# Side-chain swaps in a minibinder for CbiX

The target was the cobalamin biosynthesis protein CbiX from unclassified Acidobacteriota, possibly just one domain of it.

Target sequence: MGSESFSMSELATSIIIFAHGSKVAEANETIARLARQVARNSGCPALAAYLEVAQPDLSAAVADSIRAGARRVVIVPCFLVFGVHVREDLPRLVEKLESAHPGVEFLVSQPLEGHPGLGEILASRVRETLAAEAIATAGRRKG

Starting minibinder: ENALLKVIKELIRKVEKSNDPKFIQDYSRHNITHLKILAVDEPNGKKYIKDLEKAMALLEKGNFKGMLKILKKVKKEVIKQLAEEQ

Structure prediction before any mutation:
């Protein structure tokens, strides 16, 4: 029974939701809440990190994750408008992280851009809006 | 099943099964951090986080029995919270 020991590289995965960062605190808190939702749904700790403006930046979030015991870090780019950050800048940032933290495995997910669920989320927002307008119109006609 | 309850049950189980202090240290640090994140949005989350911080402090001192005592207390409180929510 005790021989089922788990190596840190097999068990200790942490997730970083990596966003641009904003001077608007509420925007950053929205990303932090999303990270907590990912933690609930993935079974792994998940933290928000920001490219600029807000704390923590990627390097700090990675250091925190490793301090908490992570031996694998999955970076999830949370950018809608900055495809270049996924394609060009993020690989260079990850390369620096790998150099700074030998023995930790870094993985980068595919970006939000192109995920089939994104179109469904947008369509859902359209349906919500049309339904609310229909209710408002019906209320005016009856009222 | 509530994610906080699921994770804390597994943490207690794995720690009680293990004879390896390094595994207990590393595994518990990771999962107590996870538990603190999960607790943020729970109705009694502030209390759980305070207790989980105490458990982390005991872990860092190598007091695994003390850590487990707190974890079991938090587990019981989460079960009570969930029963009240039905």
């Amino acid at each position: 029974m005790g021989s089922e020991s788990f190596s840190m590289s097999e068990l200790a995965t942490s997730i970083i939701i990596f966003a641009h960062g904003s001077k608007v605190a509420e925007a950053n808190e929205t990303i932090a809440r999303l990270a907590r939702q990912v933690a609930r749904n993935s079974g792994c700790p998940a933290l928000a990190a920001y490219l600029e403006v807000a704390q923590p930046d990627l390097s700090a979030a990675v250091a925190d994750s490793i301090r908490a015991g992570a031996r694998r870090v999955v970076i999830v780019p949370c950018f809608l408008v900055f495809g270049v950050h996924v394609r060009e800048d993020l690989p260079r940032l990850v390369e620096k992280l790998e150099s700074a933290h030998p023995g930790v495995e870094f993985l980068v997910s595919q970006p939000l851009e192109g995920h089939p669920g994104l179109g469904e989320i947008l369509a859902s927002r359209v349906r919500e809006t049309l339904a609310a307008e229909a209710i408002a119109t019906a209320g005016r006609r009856k009222g | 099943e509530n994610a906080l309850l699921k994770v804390i049950k597994e943490l207690i189980r794995k720690v009680e099964k293990s004879n390896d202090p390094k595994f207990i240290q590393d595994y518990s640090r990771h999962n107590i951090t996870h538990l603190k994140i999960l607790a943020v949005d729970e109705p009694n989350g502030k209390k759980y986080i305070k207790d989980l911080e105490k458990a982390m402090a005991l872990l860092e001192k190598g007091n695994f029995k003390g850590m487990l005592k707190i974890l079991k207390k938090v587990k019981k409180e989460v079960i009570k919270q969930l029963a009240e929510e039905q």

All structures and binding outcomes here are computed predictions, with no measured affinities behind them.

## Design 1: M67G

Swapping M67 for glycine in the binder's fourth helix came out ahead of the starting design in the prediction. Neither residue kept steady contact with the target. The new contacts appeared far away: binder R13 formed a salt bridge with target E4, while binder K17 made a backbone hydrogen bond to E4 and leaned on target F6. Any benefit was presumably indirect, and the contacts do not show how it arose. This became the reference, the best design so far and the basis for further swaps.

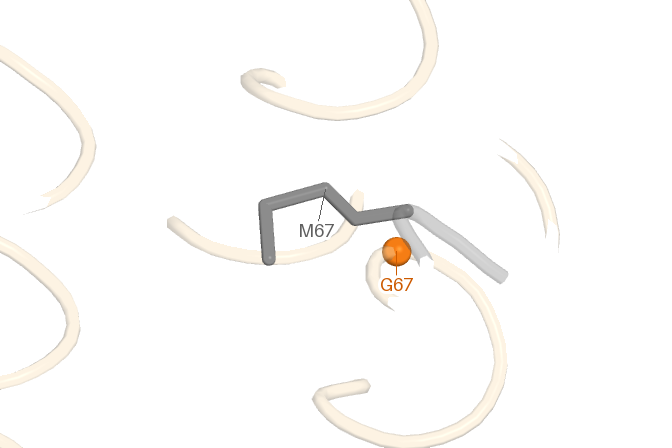
M67G, with no target residue close enough to draw; close-ups show the old side chain in gray, the new in orange and target residues in blue. Only one of the repeated predictions is pictured each time, with dashes for its possible hydrogen bonds; only those that persist from model to model count as bonds in the text.

## Design 2: V40D

V40D, in the binder's second helix, was predicted to be severely damaging. The valine had rested against target R36, and with aspartate the complex could not be modelled reliably. An acid beside an arginine sounds attractive, but arginine also has a hydrocarbon stem, which a small nonpolar neighbor may suit better.

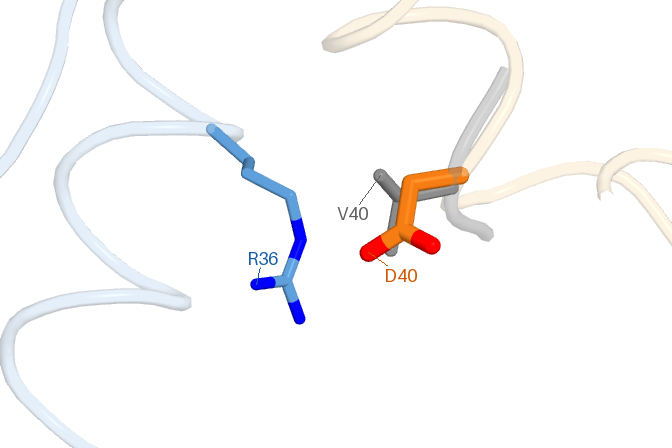
V40D beside target R36, with the variant laid onto the reference pose.

## Design 3: K14E

With K14E in its first helix, the binder fell behind the reference in the prediction. The lysine had lain against target F6, whereas the glutamate variant had no dependable placement. Reversing the charge may have both weakened that packing and repelled nearby acidic target residues such as E4.

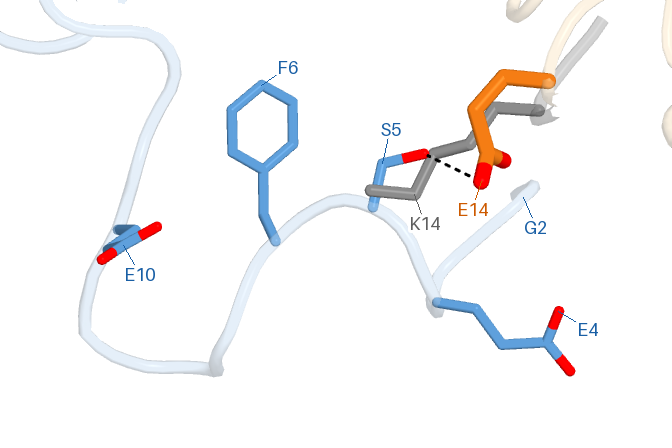
K14E with target G2, E4, S5, F6 and E10.

## Design 4: H30S

The prediction put H30S, in binder helix 2, far behind. The histidine had touched target T13 and P45 and hydrogen-bonded to the backbone of target L11 and T13, while its own main chain bonded to that of target A68. The serine variant's position on the target was uncertain. Serine is probably too small to fill the space the ring occupied.

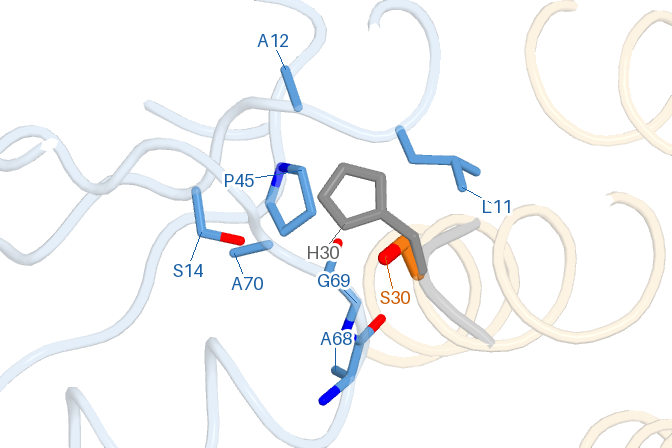
H30S laid onto the reference pose, among target L11, A12, S14, P45 and A68 to A70.

## Design 5: D26E

D26E, a turn earlier in the same helix, was predicted to be tolerated, with no real change. Aspartate had contacted target M8, while the longer glutamate only grazed target R71. The charge was preserved, and one peripheral contact seems to have been worth about as much as the other. The reference kept D26.

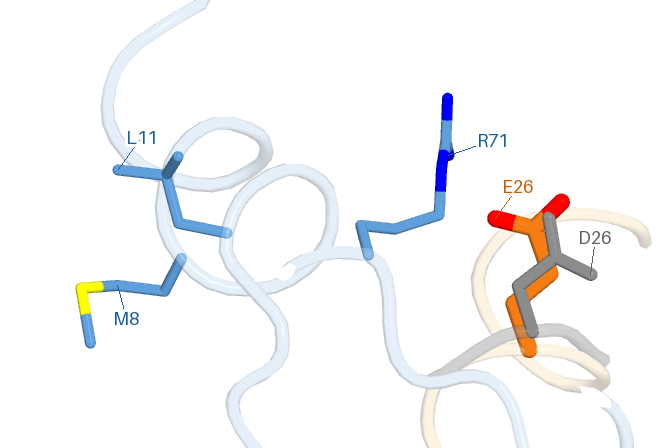
D26E with target M8, L11 and R71.

## Design 6: V40M

Methionine in place of binder V40 came out behind in the prediction. Where valine had met target R36, the variant again gave no trustworthy arrangement of the complex. Methionine is nonpolar, so that property alone was evidently insufficient. Together with the aspartate result, this suggests that valine's compact, branched shape mattered too.

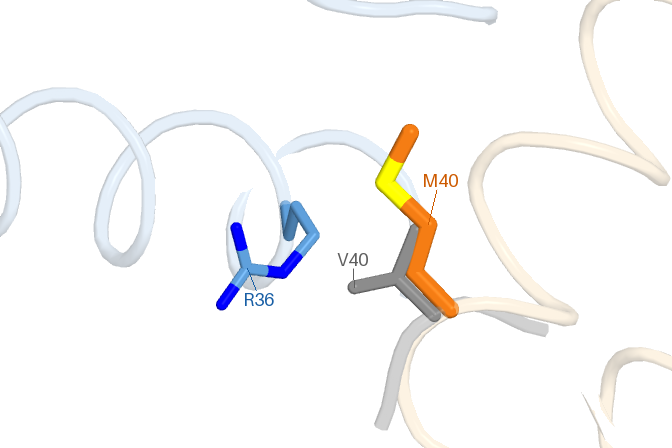
V40M next to target R36.

## Design 7: F23K

F23K, near the start of binder helix 2, finished level with the reference in the prediction. Phenylalanine had covered target F6, S7 and M8, and lysine still reached F6 and M8. Binder I24 and Y27 picked up contacts with F6, while binder K17 lost its hold on target E4 and F6. These changes may have balanced out, and the swap was not kept.

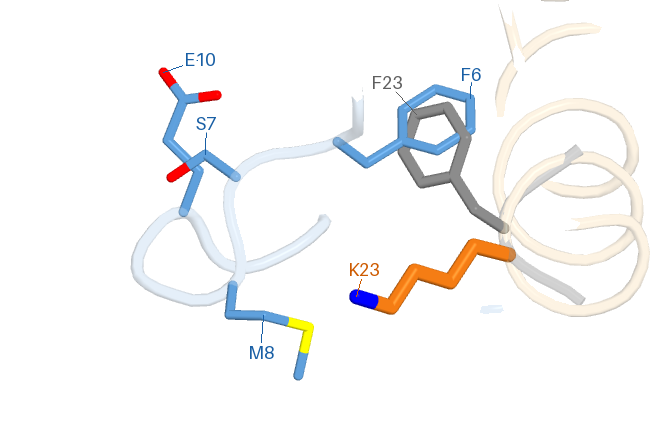
F23K alongside target F6, S7, M8 and E10.

## Design 8: F23G

Removing the same binder side chain entirely, with F23G, was also predicted to be tolerated, leaving the result about unchanged. Glycine hardly reached target F6 and gave up target S7 and M8. Binder Y27 gained a contact with F6 as binder K17 lost one. Since both lysine and glycine could stand in, the ring probably contributed little that its neighbors could not supply. F23 stayed.

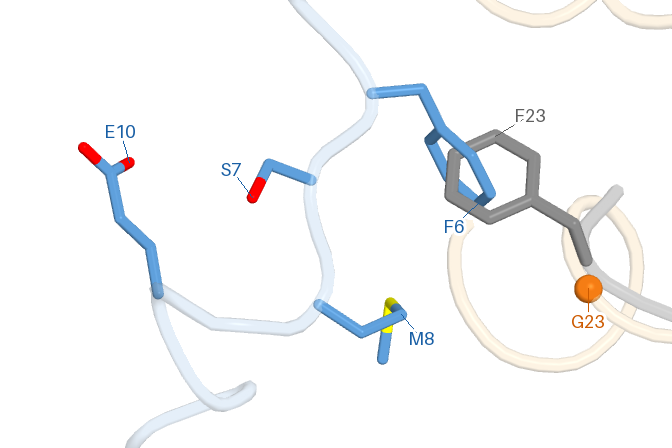
F23G alongside target F6, S7, M8 and E10.

## Design 9: N19S

N19S, in the loop between the binder's first two helices, made no appreciable difference to the prediction. Asparagine had only brushed target S3 and E4. Serine formed a hydrogen bond with S3, but the salt bridge from binder R13 to target E4 disappeared. Trading polar contacts along the target's N-terminal stretch apparently brought no net benefit, so the reference was unchanged.

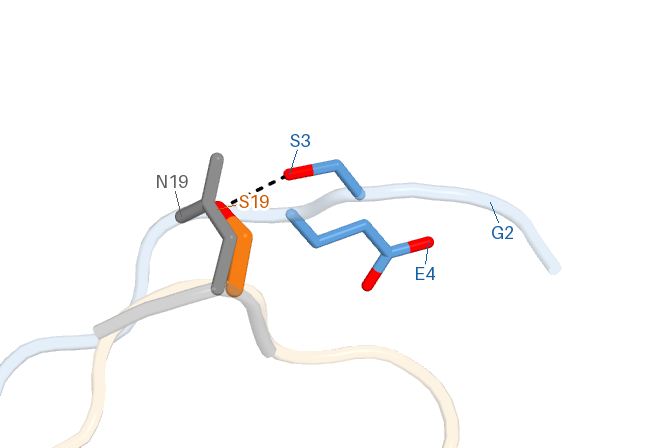
N19S near target G2, S3 and E4.

## Design 10: T33F

T33F, in the middle of binder helix 2, was predicted to be strongly advantageous. Threonine had touched only target A68, whereas phenylalanine spread across target P45, L47, S65 and A68. The ring probably covered a largely nonpolar patch that threonine was too short to reach.

The binder also shifted on the target, losing the links from its R13 and K17 to target E4 and from its K14 to target F6. The new packing seems to have outweighed them. This design, carrying M67G and T33F, became the reference.

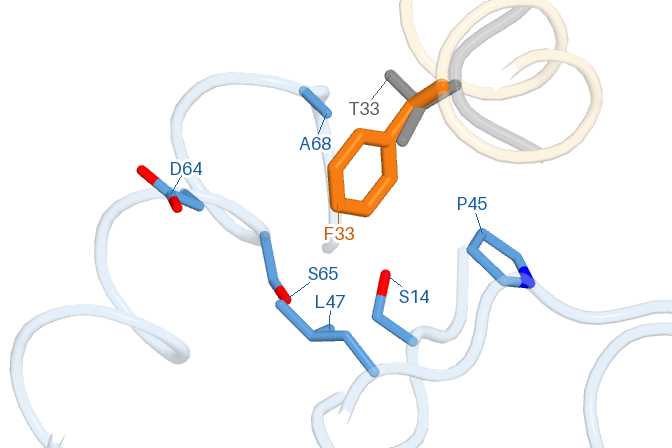
T33F among target S14, P45, L47, D64, S65 and A68.

## Design 11: H34R

Arginine at the next binder position, H34R, came out far behind in the prediction. Histidine had nestled against target G43, C44 and P45, with hydrogen bonds to the backbone of target A39 and C44. No convincing complex emerged with arginine. Although it can donate hydrogen bonds, its long, charged side chain probably fitted poorly where a compact ring had sat.

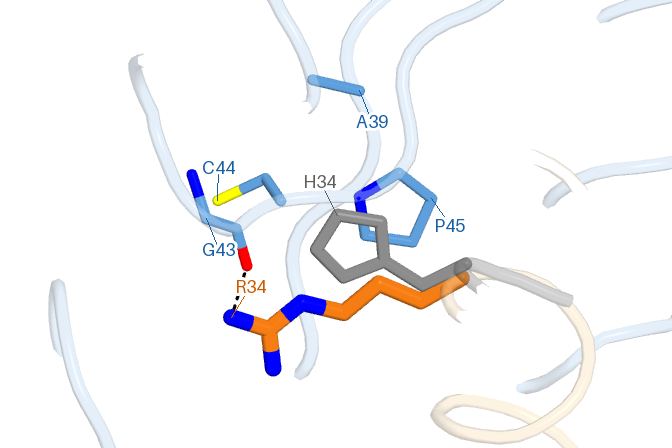
H34R with target A39, G43, C44 and P45.

## Design 12: L38Y

The swap L38Y, one turn further along the binder helix, was predicted to be very damaging. Leucine had pressed against A39 and R40 in a target helix, and the tyrosine variant could not be placed with confidence. A larger, stiffer side chain with a polar tip may have been hard to accommodate between the two helices.

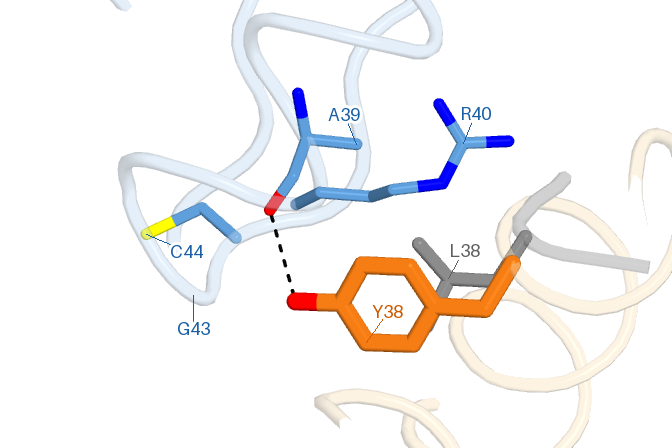
L38Y facing target A39, R40, G43 and C44.

## Design 13: F33A

Trimming binder F33 to alanine, F33A, left the design well behind in the prediction, by a large margin. Of the ring's contacts with target P45, L47, S65 and A68, only a faint touch on A68 remained. Binder I37 now reached target L47 and binder F23 met target F6, but these gains did not compensate. The result supported the idea that this patch needs a large side chain.

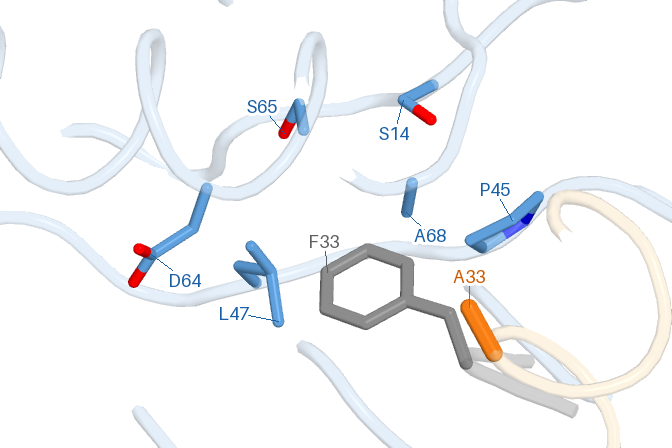
F33A among target S14, P45, L47, D64, S65 and A68.

## Design 14: I37F

I37F, also in binder helix 2, was predicted to be damaging. Isoleucine had spanned target R36 and P45, while phenylalanine left both for target L47. Binder F33, one turn away, gained a contact with target D64. The new ring may have competed with F33 for the surface around L47 while leaving isoleucine's old site uncovered.

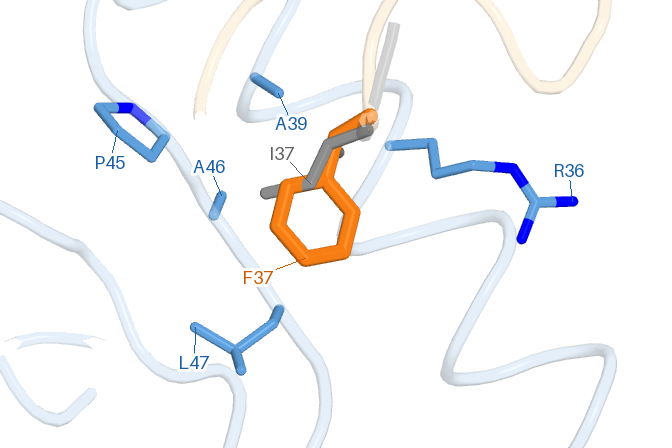
I37F with target R36, A39, P45, A46 and L47.

## Design 15: H30F

Replacing binder H30 with phenylalanine came out ahead in the prediction. Histidine's hydrogen bond to the backbone of target T13 was lost, but the new ring kept the packing on target A12, T13 and P45 and extended it to target A68, G69 and A70. The main-chain hydrogen bond with A68 survived. Read alongside the serine result, this suggests that filling the site mattered more than a polar side chain did. H30F joined M67G and T33F in the new reference.

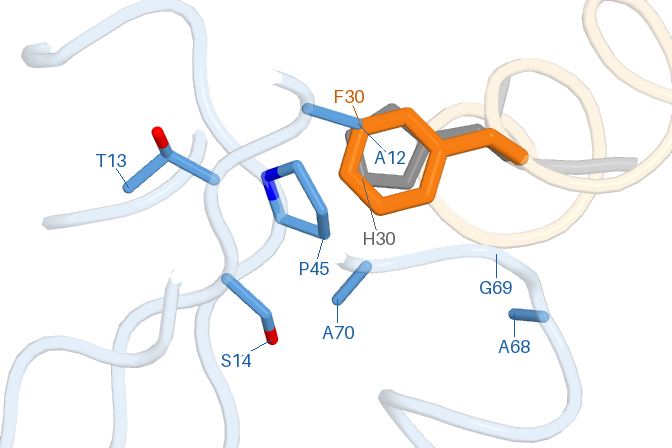
H30F among target A12, T13, S14, P45, A68, G69 and A70.

## Design 16: H34F

The same exchange at binder position 34, H34F, was predicted to be tolerated, landing about even with the reference. Phenylalanine gave up the hydrogen bonds to the backbone of target A39 and C44 but lay against A39, G43, C44 and P45 of the target. Binder Y27 also lost touch with target F6. Since phenylalanine served where arginine had not, a ring's shape may count for more here than hydrogen bonding. The reference retained H34.

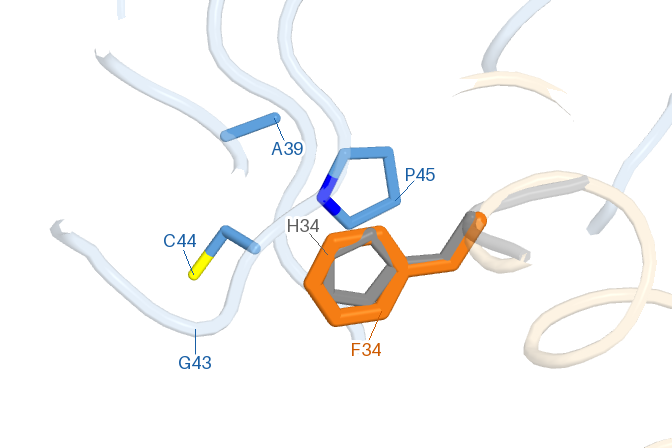
H34F with target A39, G43, C44 and P45.

## Design 17: F33I

With F33I, the binder dropped far behind in the prediction. In this reference the ring touched target P45, S65 and A68, but isoleucine reached only A68. Neighboring binder H34 also lost its hydrogen bond to the backbone of target C44. Threonine, alanine and isoleucine all fell short of P45 and S65, so the position appears to need reach and breadth as well as hydrophobicity.

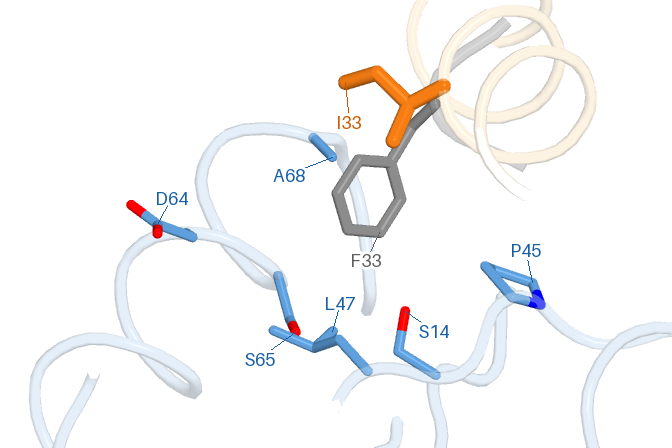
F33I among target S14, P45, L47, D64, S65 and A68.

## Design 18: D41F

D41F, in the loop after binder helix 2, was predicted to be highly damaging. Aspartate had sat against target R36 and formed salt bridges with both R36 and target R40. With phenylalanine, the binding arrangement became uncertain. The likeliest explanation is the loss of a negative charge that paired with both arginines.

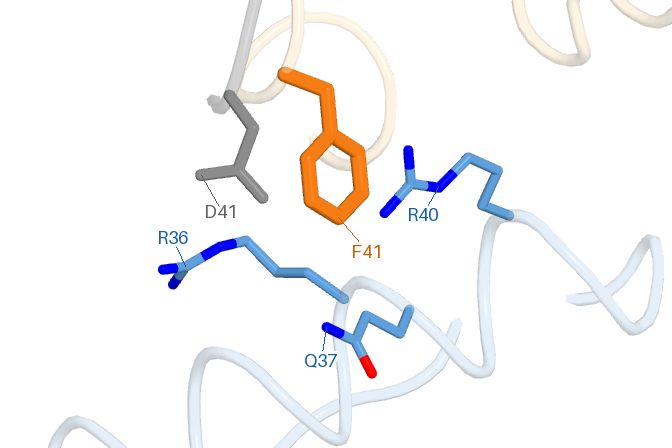
D41F with target R36, Q37 and R40.

## What this target wants from a binder

The best design overall was design 15, combining M67G, T33F and H30F. It came out far ahead of the start in the prediction, with a confidently modelled interface.

Final sequence: ENALLKVIKELIRKVEKSNDPKFIQDYSRFNIFHLKILAVDEPNGKKYIKDLEKAMALLEKGNFKGGLKILKKVKKEVIKQLAEEQ

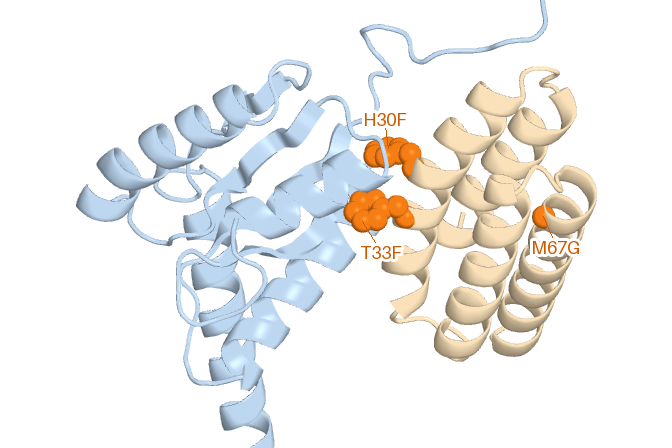
The final complex, with the target in pale blue, the binder in pale orange and side chains that differ from the start as orange spheres.

The predictions favor an interface carried by the binder's second helix. Phenylalanines at binder positions 30 and 33 cover the surface around target P45 and A68, and position 34 suits a ring, either histidine or phenylalanine, against target G43 to P45. Further along, the preference changes to aliphatic side chains: binder I37 on target P45, L38 on target A39 and R40, and V40 on target R36. Binder D41 supplies the negative charge for both arginines.

At the edge, the predictions favor lysine over glutamate at binder position 14, near target E4, while positions 19, 23 and 26 accepted the swaps tried. Glycine at binder position 67 helped for reasons that remain unclear.

The binder changes they disfavor are a small side chain at 30, a smaller nonaromatic one at 33, arginine at 34, aromatic bulk at 37 or 38, aspartate or methionine at 40, and a nonpolar ring in place of the acid at 41.